Scientist: What part of the target does this nanobody cover?

Colleague: The surface of interest is a patch of beta strands and adjoining loops on a cyclic nucleotide-binding domain-containing protein from Burkholderiales. Nothing here comes from an assay: the structures and all effects on binding are a model's predictions.

Scientist: Here is the target sequence, which may be one domain of the protein: MSSSIQDLCRAVAQNTSYDAFVPAFNAQQWETFAGYLQPYDLNAGQVLIDQGANDRTLFFIERGALSVHLIGSQGQMRLAILNPGSVVGEGSFFSRLPRSANVVATGAARVWRLTAIRFAEMSNRQPALALELTMALGAVIAKRMVNKPKRVAVT

And here is the starting nanobody: QLQLVETGGGLVKPGGSLRLSCVVSGFTDDDALMAWVRQAPGKELEWVSSIWTLGGISYYEDSVKGRFTISTDNAKNTLYLQMSSLKPEDTAVYYCARAEYGKKPKSYWGQGTQVTVSS

Here is the predicted structure of the unmutated complex.
Amino acid sequence: MSSSIQDLCRAVAQNTSYDAFVPAFNAQQWETFAGYLQPYDLNAGQVLIDQGANDRTLFFIERGALSVHLIGSQGQMRLAILNPGSVVGEGSFFSRLPRSANVVATGAARVWRLTAIRFAEMSNRQPALALELTMALGAVIAKRMVNKPKRVAVT
Amino acid sequence: QLQLVETGGGLVKPGGSLRLSCVVSGFTDDDALMAWVRQAPGKELEWVSSIWTLGGISYYEDSVKGRFTISTDNAKNTLYLQMSSLKPEDTAVYYCARAEYGKKPKSYWGQGTQVTVSS
Repeated sequence: MSSSIQDLCRAVAQNTSYDAFVPAFNAQQWETFAGYLQPYDLNAGQVLIDQGANDRTLFFIERGALSVHLIGSQGQMRLAILNPGSVVGEGSFFSRLPRSANVVATGAARVWRLTAIRFAEMSNRQPALALELTMALGAVIAKRMVNKPKRVAVT
Repeated sequence: QLQLVETGGGLVKPGGSLRLSCVVSGFTDDDALMAWVRQAPGKELEWVSSIWTLGGISYYEDSVKGRFTISTDNAKNTLYLQMSSLKPEDTAVYYCARAEYGKKPKSYWGQGTQVTVSS
């Protein structure tokens, strides 16, 4: 399976969701950004983010849809659907608090992973890129906090 | 014990139709992700379609969009795959799968049903 950042770039450019991730990256910045990411395939039903876990990884969706679920004592509640070009995991990435929901793949999916350690490396070596990424993530968070009728949630 | 039993496979000519059924018993979670996954001879497993059993949004692999329809009948605890405009490339063993996300994620698979599309 060949990995190409251009497929993620295309998914991001085509995403029209209310909470779309919209970084102002030129072509070179996308290639540089790719060097900090790891592609990862998901099977239908696979859990990408476990509620309560303490990891601080961001994921960017290239293909497939992910479903966000709150797991409680009475079962699960679906909070949001995340489409290609979306970011997931931003809540814990910034807050350092445990994951607030499960995120599962609804079918075959492909994501790109950015760990907190790799983000710190990018911030040191590529501060302008890291700033643009952070501003784009901030916009996503702000939109998800407004609780619009498009069924979005901070993940 | 949760069980998944697929039926409805068979031999069909190109352009034909089949309806696969998967009867589910022994489950404890009312909302689950159910899926059809297929394996052609000598090939890896290929996800075909998924649906959430309650209020269900459905999802399709690109090659089957417009030809296949996934649905559920919760009163009969049955998952369906309506296949139309079948092609030789659709020849495979079709598996029903169920994922539940209560306290811990669990997945279950049926034994599969053979679909053969041939002249």

Each step is compared with the baseline, the best design so far. The first is Tyr59Thr, in the binder's CDR2 loop. Is that variant worse at binding than the baseline?

Colleague: The starting design has no reliably modelled position on the target, so I can't say what Tyr59 touches. But yes, the variant is predicted to be worse, and its position is uncertain too. Threonine keeps a hydroxyl but gives up the aromatic ring, which may mean less surface for packing.

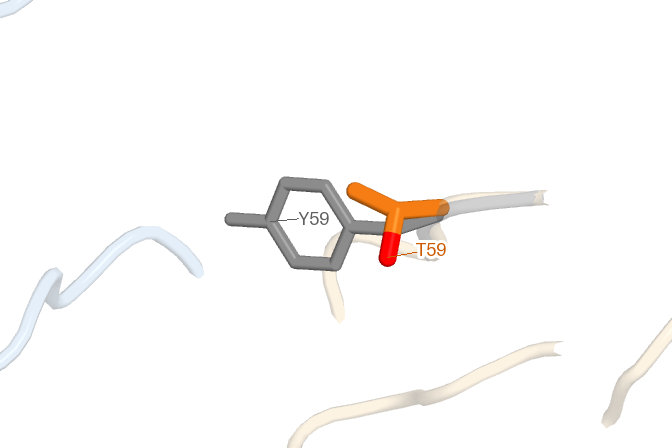
Tyr59Thr, with the old binder laid onto the new pose, the old side chain gray and the new one orange; target residues, blue in close-ups, are too distant to draw. These views use one predicted model apiece and draw its polar contacts as dashes; the text counts only contacts that most of the models share.

Scientist: Binder Leu33 sits in CDR1, its partners likewise unknown. Is the interaction with the target likely to be reinforced by Leu33His?

Colleague: No, it is likely undermined, according to the prediction. No contacts can be trusted for the histidine. A flat, polar ring may be a poor substitute for a flexible hydrophobic side chain.

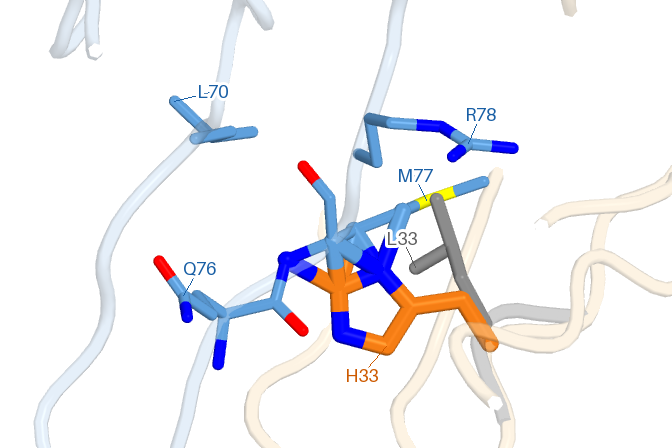
Leu33His, with the old binder laid onto the new pose, beside target Leu70, Gln76, Met77 and Arg78.

Scientist: Back in CDR2, Trp52 has no assignable contacts either. Might the Trp52His variant be expected to bind the target more poorly?

Colleague: Yes, poorer binding is expected. The binder's placement stays unsettled, so I can only suggest that histidine's smaller, more polar ring offers too little surface to bury.

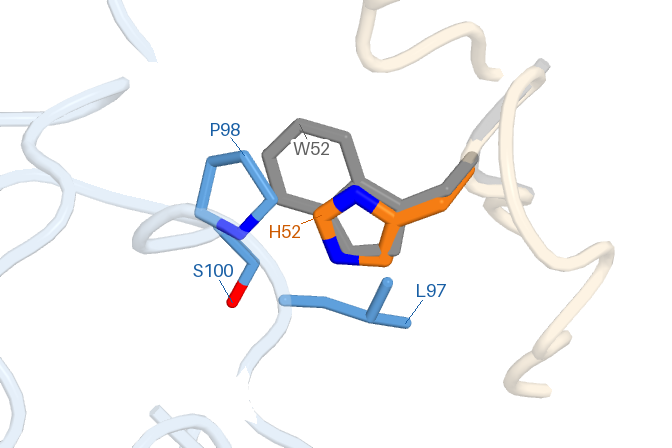
Trp52His, with the old binder superimposed on the new pose, beside target Leu97, Pro98 and Ser100.

Scientist: Suppose that same tryptophan becomes an acid. After Trp52Glu, how well does this binder bind?

Colleague: Probably less well than before, the model says, again without a dependable arrangement. Glutamate has no ring, and its charge would be costly to bury without a partner.

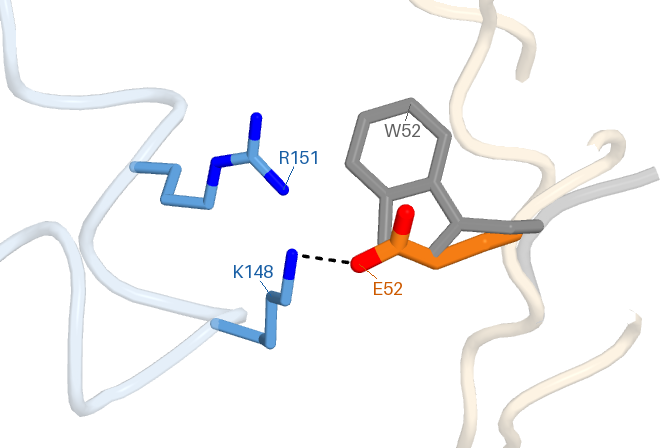
Trp52Glu, with the old binder laid onto the new pose, beside target Lys148 and Arg151.

Scientist: Returning to binder Tyr59, whose surroundings are still unknown, how does Tyr59Gln change affinity for the target?

Colleague: It is predicted to lower it. I can't place the glutamine against the target. Like threonine, it can form hydrogen bonds, so the two results hint that the ring is what is missed.

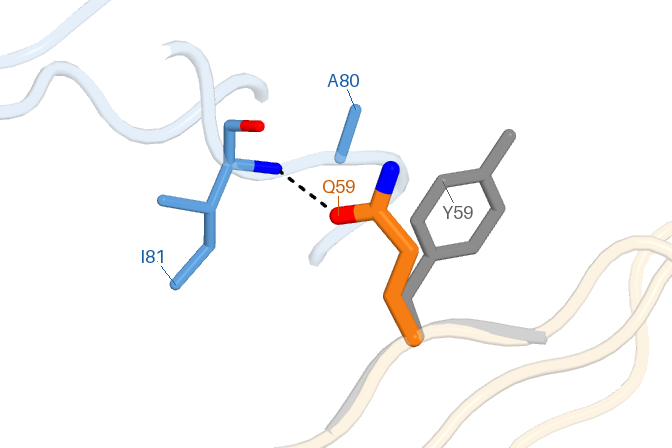
Tyr59Gln, with the old binder overlaid on the new pose, beside target Ala80 and Ile81.

Scientist: Asp31Arg reverses a charge in the binder's CDR1, where the aspartate has no known partner. Should it be avoided?

Colleague: Yes, predicted binding drops. The complex is too uncertain for contacts to explain why, and either charge or bulk could be responsible.

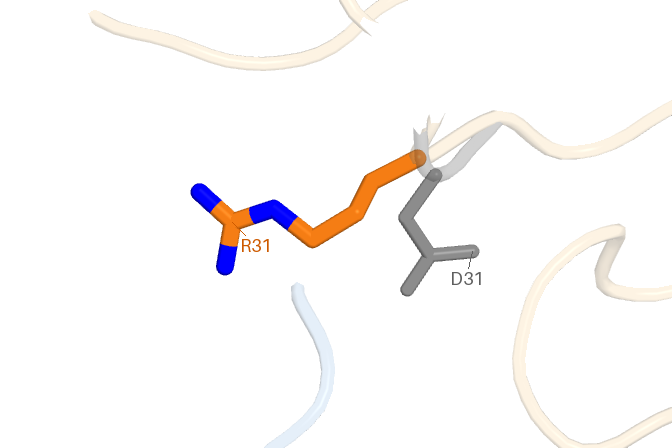
Asp31Arg, with the old binder laid onto the new pose and no target residue near enough to draw.

Scientist: Trp52Leu keeps that CDR2 position hydrophobic, whatever the tryptophan touches. Is this variant worse at binding than the baseline?

Colleague: Yes, it is computed to be worse, and it has no clear docking position. Histidine, glutamate and leucine all fall short, which suggests that the position benefits from tryptophan's broad ring system and that hydrophobicity alone isn't enough.

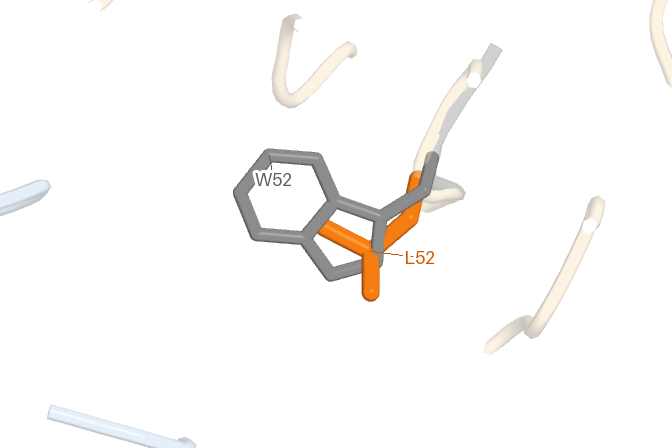
Trp52Leu, with the old binder superimposed on the new pose and no target residue within drawing range.

Scientist: Now binder Asp31, still without a defined contact, becomes hydrophobic. Is the interaction likely to be reinforced by Asp31Ile?

Colleague: No, the model suggests it is undermined, and offers no trustworthy contacts to account for that. Arginine and isoleucine both remove a small acidic side chain, so perhaps aspartate helps the loop's shape or charge balance.

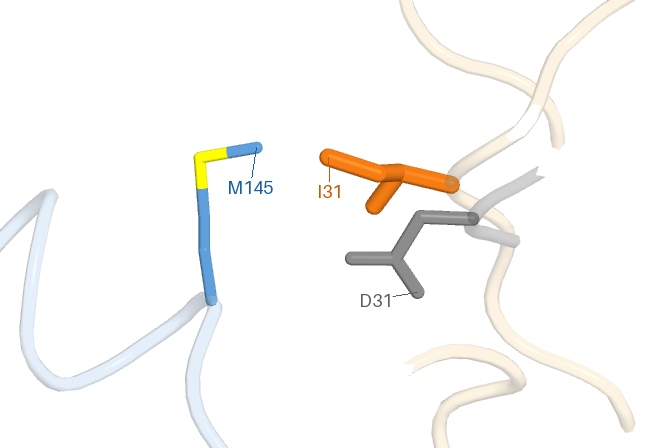
Asp31Ile, with the old binder laid onto the new pose, beside target Met145.

Scientist: Ser50 lies at the start of the binder's CDR2, with its contacts unresolved. Might Ser50Asn be expected to make binding poorer?

Colleague: Yes, poorer binding is expected. Asparagine is larger and may fit less easily, though without a settled geometry that is conjecture.

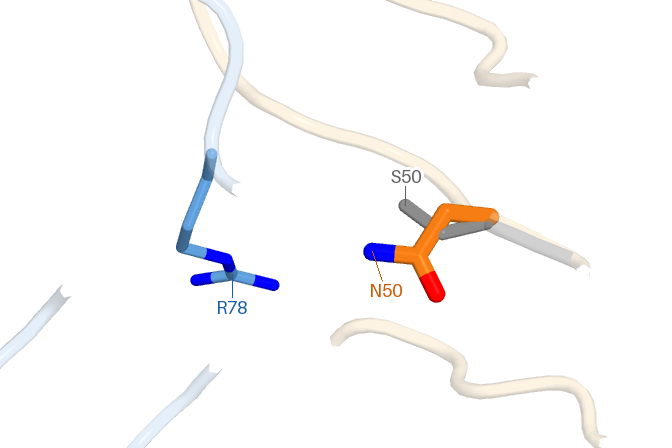
Ser50Asn, with the old binder overlaid on the new pose, beside target Arg78.

Scientist: In CDR3, we can't yet say what Tyr101 meets. After Tyr101Thr, how well does the binder bind?

Colleague: Probably less well, going by the prediction. Its placement remains doubtful, but a short threonine could lack the reach and flat face of tyrosine. The starting design is still the baseline.

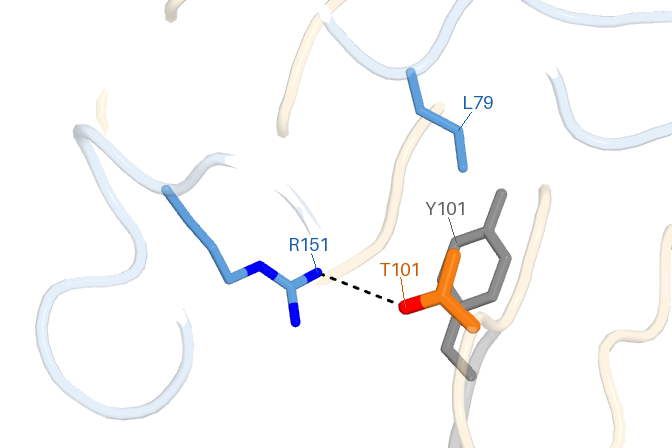
Tyr101Thr, with the old binder laid onto the new pose, beside target Leu79 and Arg151.

Scientist: Gly55, in the binder's CDR2, has no side chain and no established contact. How does Gly55Asp change affinity for the target?

Colleague: It is predicted to raise it greatly. The binder now takes a well-defined position, with Asp55 forming a salt bridge to target Arg78 on one of the strands. That charge pair plausibly anchors the loop, and replacing glycine may also make it less floppy. Gly55Asp is carried forward in the new baseline.

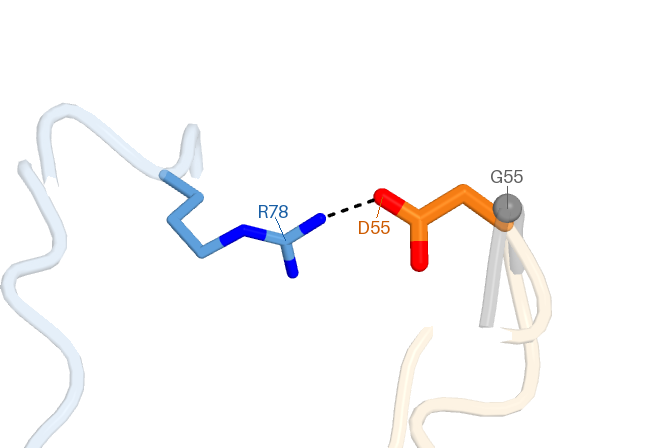
Gly55Asp on the binder, shown with target Arg78.

Scientist: In this baseline, binder Tyr59 rests against target Ala65 and Thr106. Should Tyr59Asp be avoided?

Colleague: Yes, predicted binding drops sharply. The binder sits differently, and Asp59 only grazes target Arg151. A short, charged side chain probably cannot replace a ring lying over small, uncharged residues. Losing that ring would also fit the earlier threonine and glutamine results.

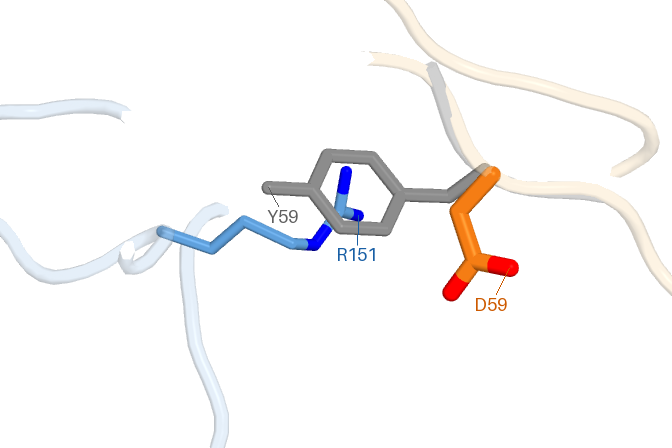
Tyr59Asp, with the old binder superimposed on the new pose, beside target Arg151.

Scientist: Ser50Asn comes up again, now alongside Asp55. Here binder Ser50 makes a hydrogen bond to the backbone of target Thr106. Is the variant worse at binding than the baseline?

Colleague: Yes, far worse in the prediction. Asn50 keeps no consistent contact with the target, and the binder shifts to another arrangement. A backbone partner has little freedom to adjust, so serine's short hydroxyl may fit where a longer amide cannot. Serine stays.

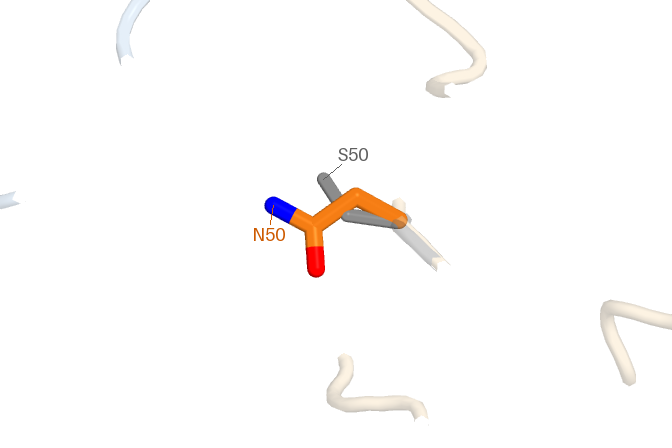
Ser50Asn, with the old binder laid onto the new pose and no target residue close enough to show.

Scientist: Ala99, in the binder's CDR3, only brushes target Gly45. Is the interaction likely to be reinforced by Ala99Tyr?

Colleague: Yes, the model indicates it is likely reinforced. Tyr99 lies against target Ala44 and Gly45 and forms a hydrogen bond to the backbone of Ala44. Such small residues leave a loop's backbone accessible, and tyrosine seems to span a gap that alanine leaves open. Ala99Tyr joins Gly55Asp in the baseline.

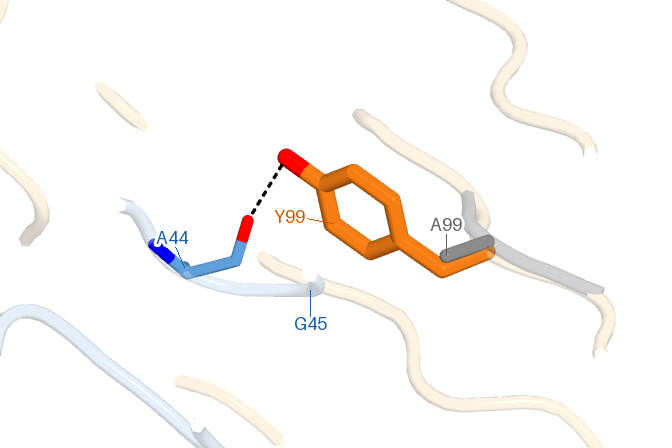
Ala99Tyr on the binder, shown with target Ala44 and Gly45.

Scientist: Binder Ile57, in CDR2, nestles against target Ile81. Might the Ile57Ala variant be expected to bind more poorly?

Colleague: Yes, poorer binding is expected. Ala57 loses the contact with target Ile81 and only just reaches target Arg78. Binder Trp52 also loses its packing against target Thr106. Isoleucine may therefore both supply a hydrophobic contact and help seat the rest of the loop. The baseline keeps it.

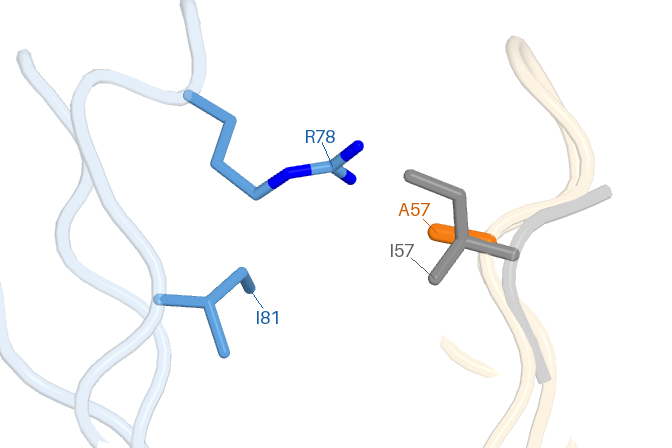
Ile57Ala on the binder, shown with target Arg78 and Ile81.

Scientist: Which design ranks best overall?

Colleague: The one carrying Gly55Asp and Ala99Tyr. It is predicted to bind far better than the start, and its interface is modelled with confidence. Its sequence is: QLQLVETGGGLVKPGGSLRLSCVVSGFTDDDALMAWVRQAPGKELEWVSSIWTLDGISYYEDSVKGRFTISTDNAKNTLYLQMSSLKPEDTAVYYCARYEYGKKPKSYWGQGTQVTVSS

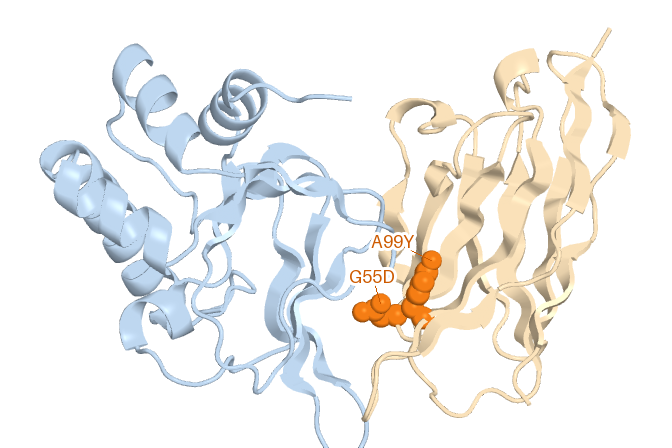
The whole final complex, with the target pale blue, the binder pale orange and the side chains from Gly55Asp and Ala99Tyr as orange spheres.

Scientist: So what does this target want from a binder?

Colleague: In CDR2, the predictions favor an acid at binder position 55 to pair with target Arg78, accompanied by substantial nonpolar side chains. Binder Ile57 meets target Ile81, binder Tyr59 covers target Ala65 and Thr106, and binder Trp52 spreads across target Ser67, His69, Val104 and Thr106. Position 50 does better with a small serine, bonded to the target backbone at Thr106.

In CDR3, they favor tyrosines that both pack and hydrogen-bond to the target's backbone. Binder Tyr99 does this at target Ala44. Binder Tyr101 bonds to target Gly45 while lying against that residue and target Val47, Gln76 and Val104. In CDR1, binder Leu33 adds packing against target Thr106. The binder's framework Trp47 contacts target Ala44, Gly107 and Ala108, and its Pro105 contacts target Val47, though no step tests those two binder positions.

The predictions disfavor trading the binder's aromatic residues at 52, 59 or 101 for smaller side chains, trimming Ile57 to alanine, enlarging Ser50 to asparagine or putting histidine at 33. They also favor keeping Asp31, for reasons the contacts don't reveal. Overall, they favor charge where the target offers an opposite charge, and broad rings and well-fitted hydrogen bonds over its small, uncharged residues.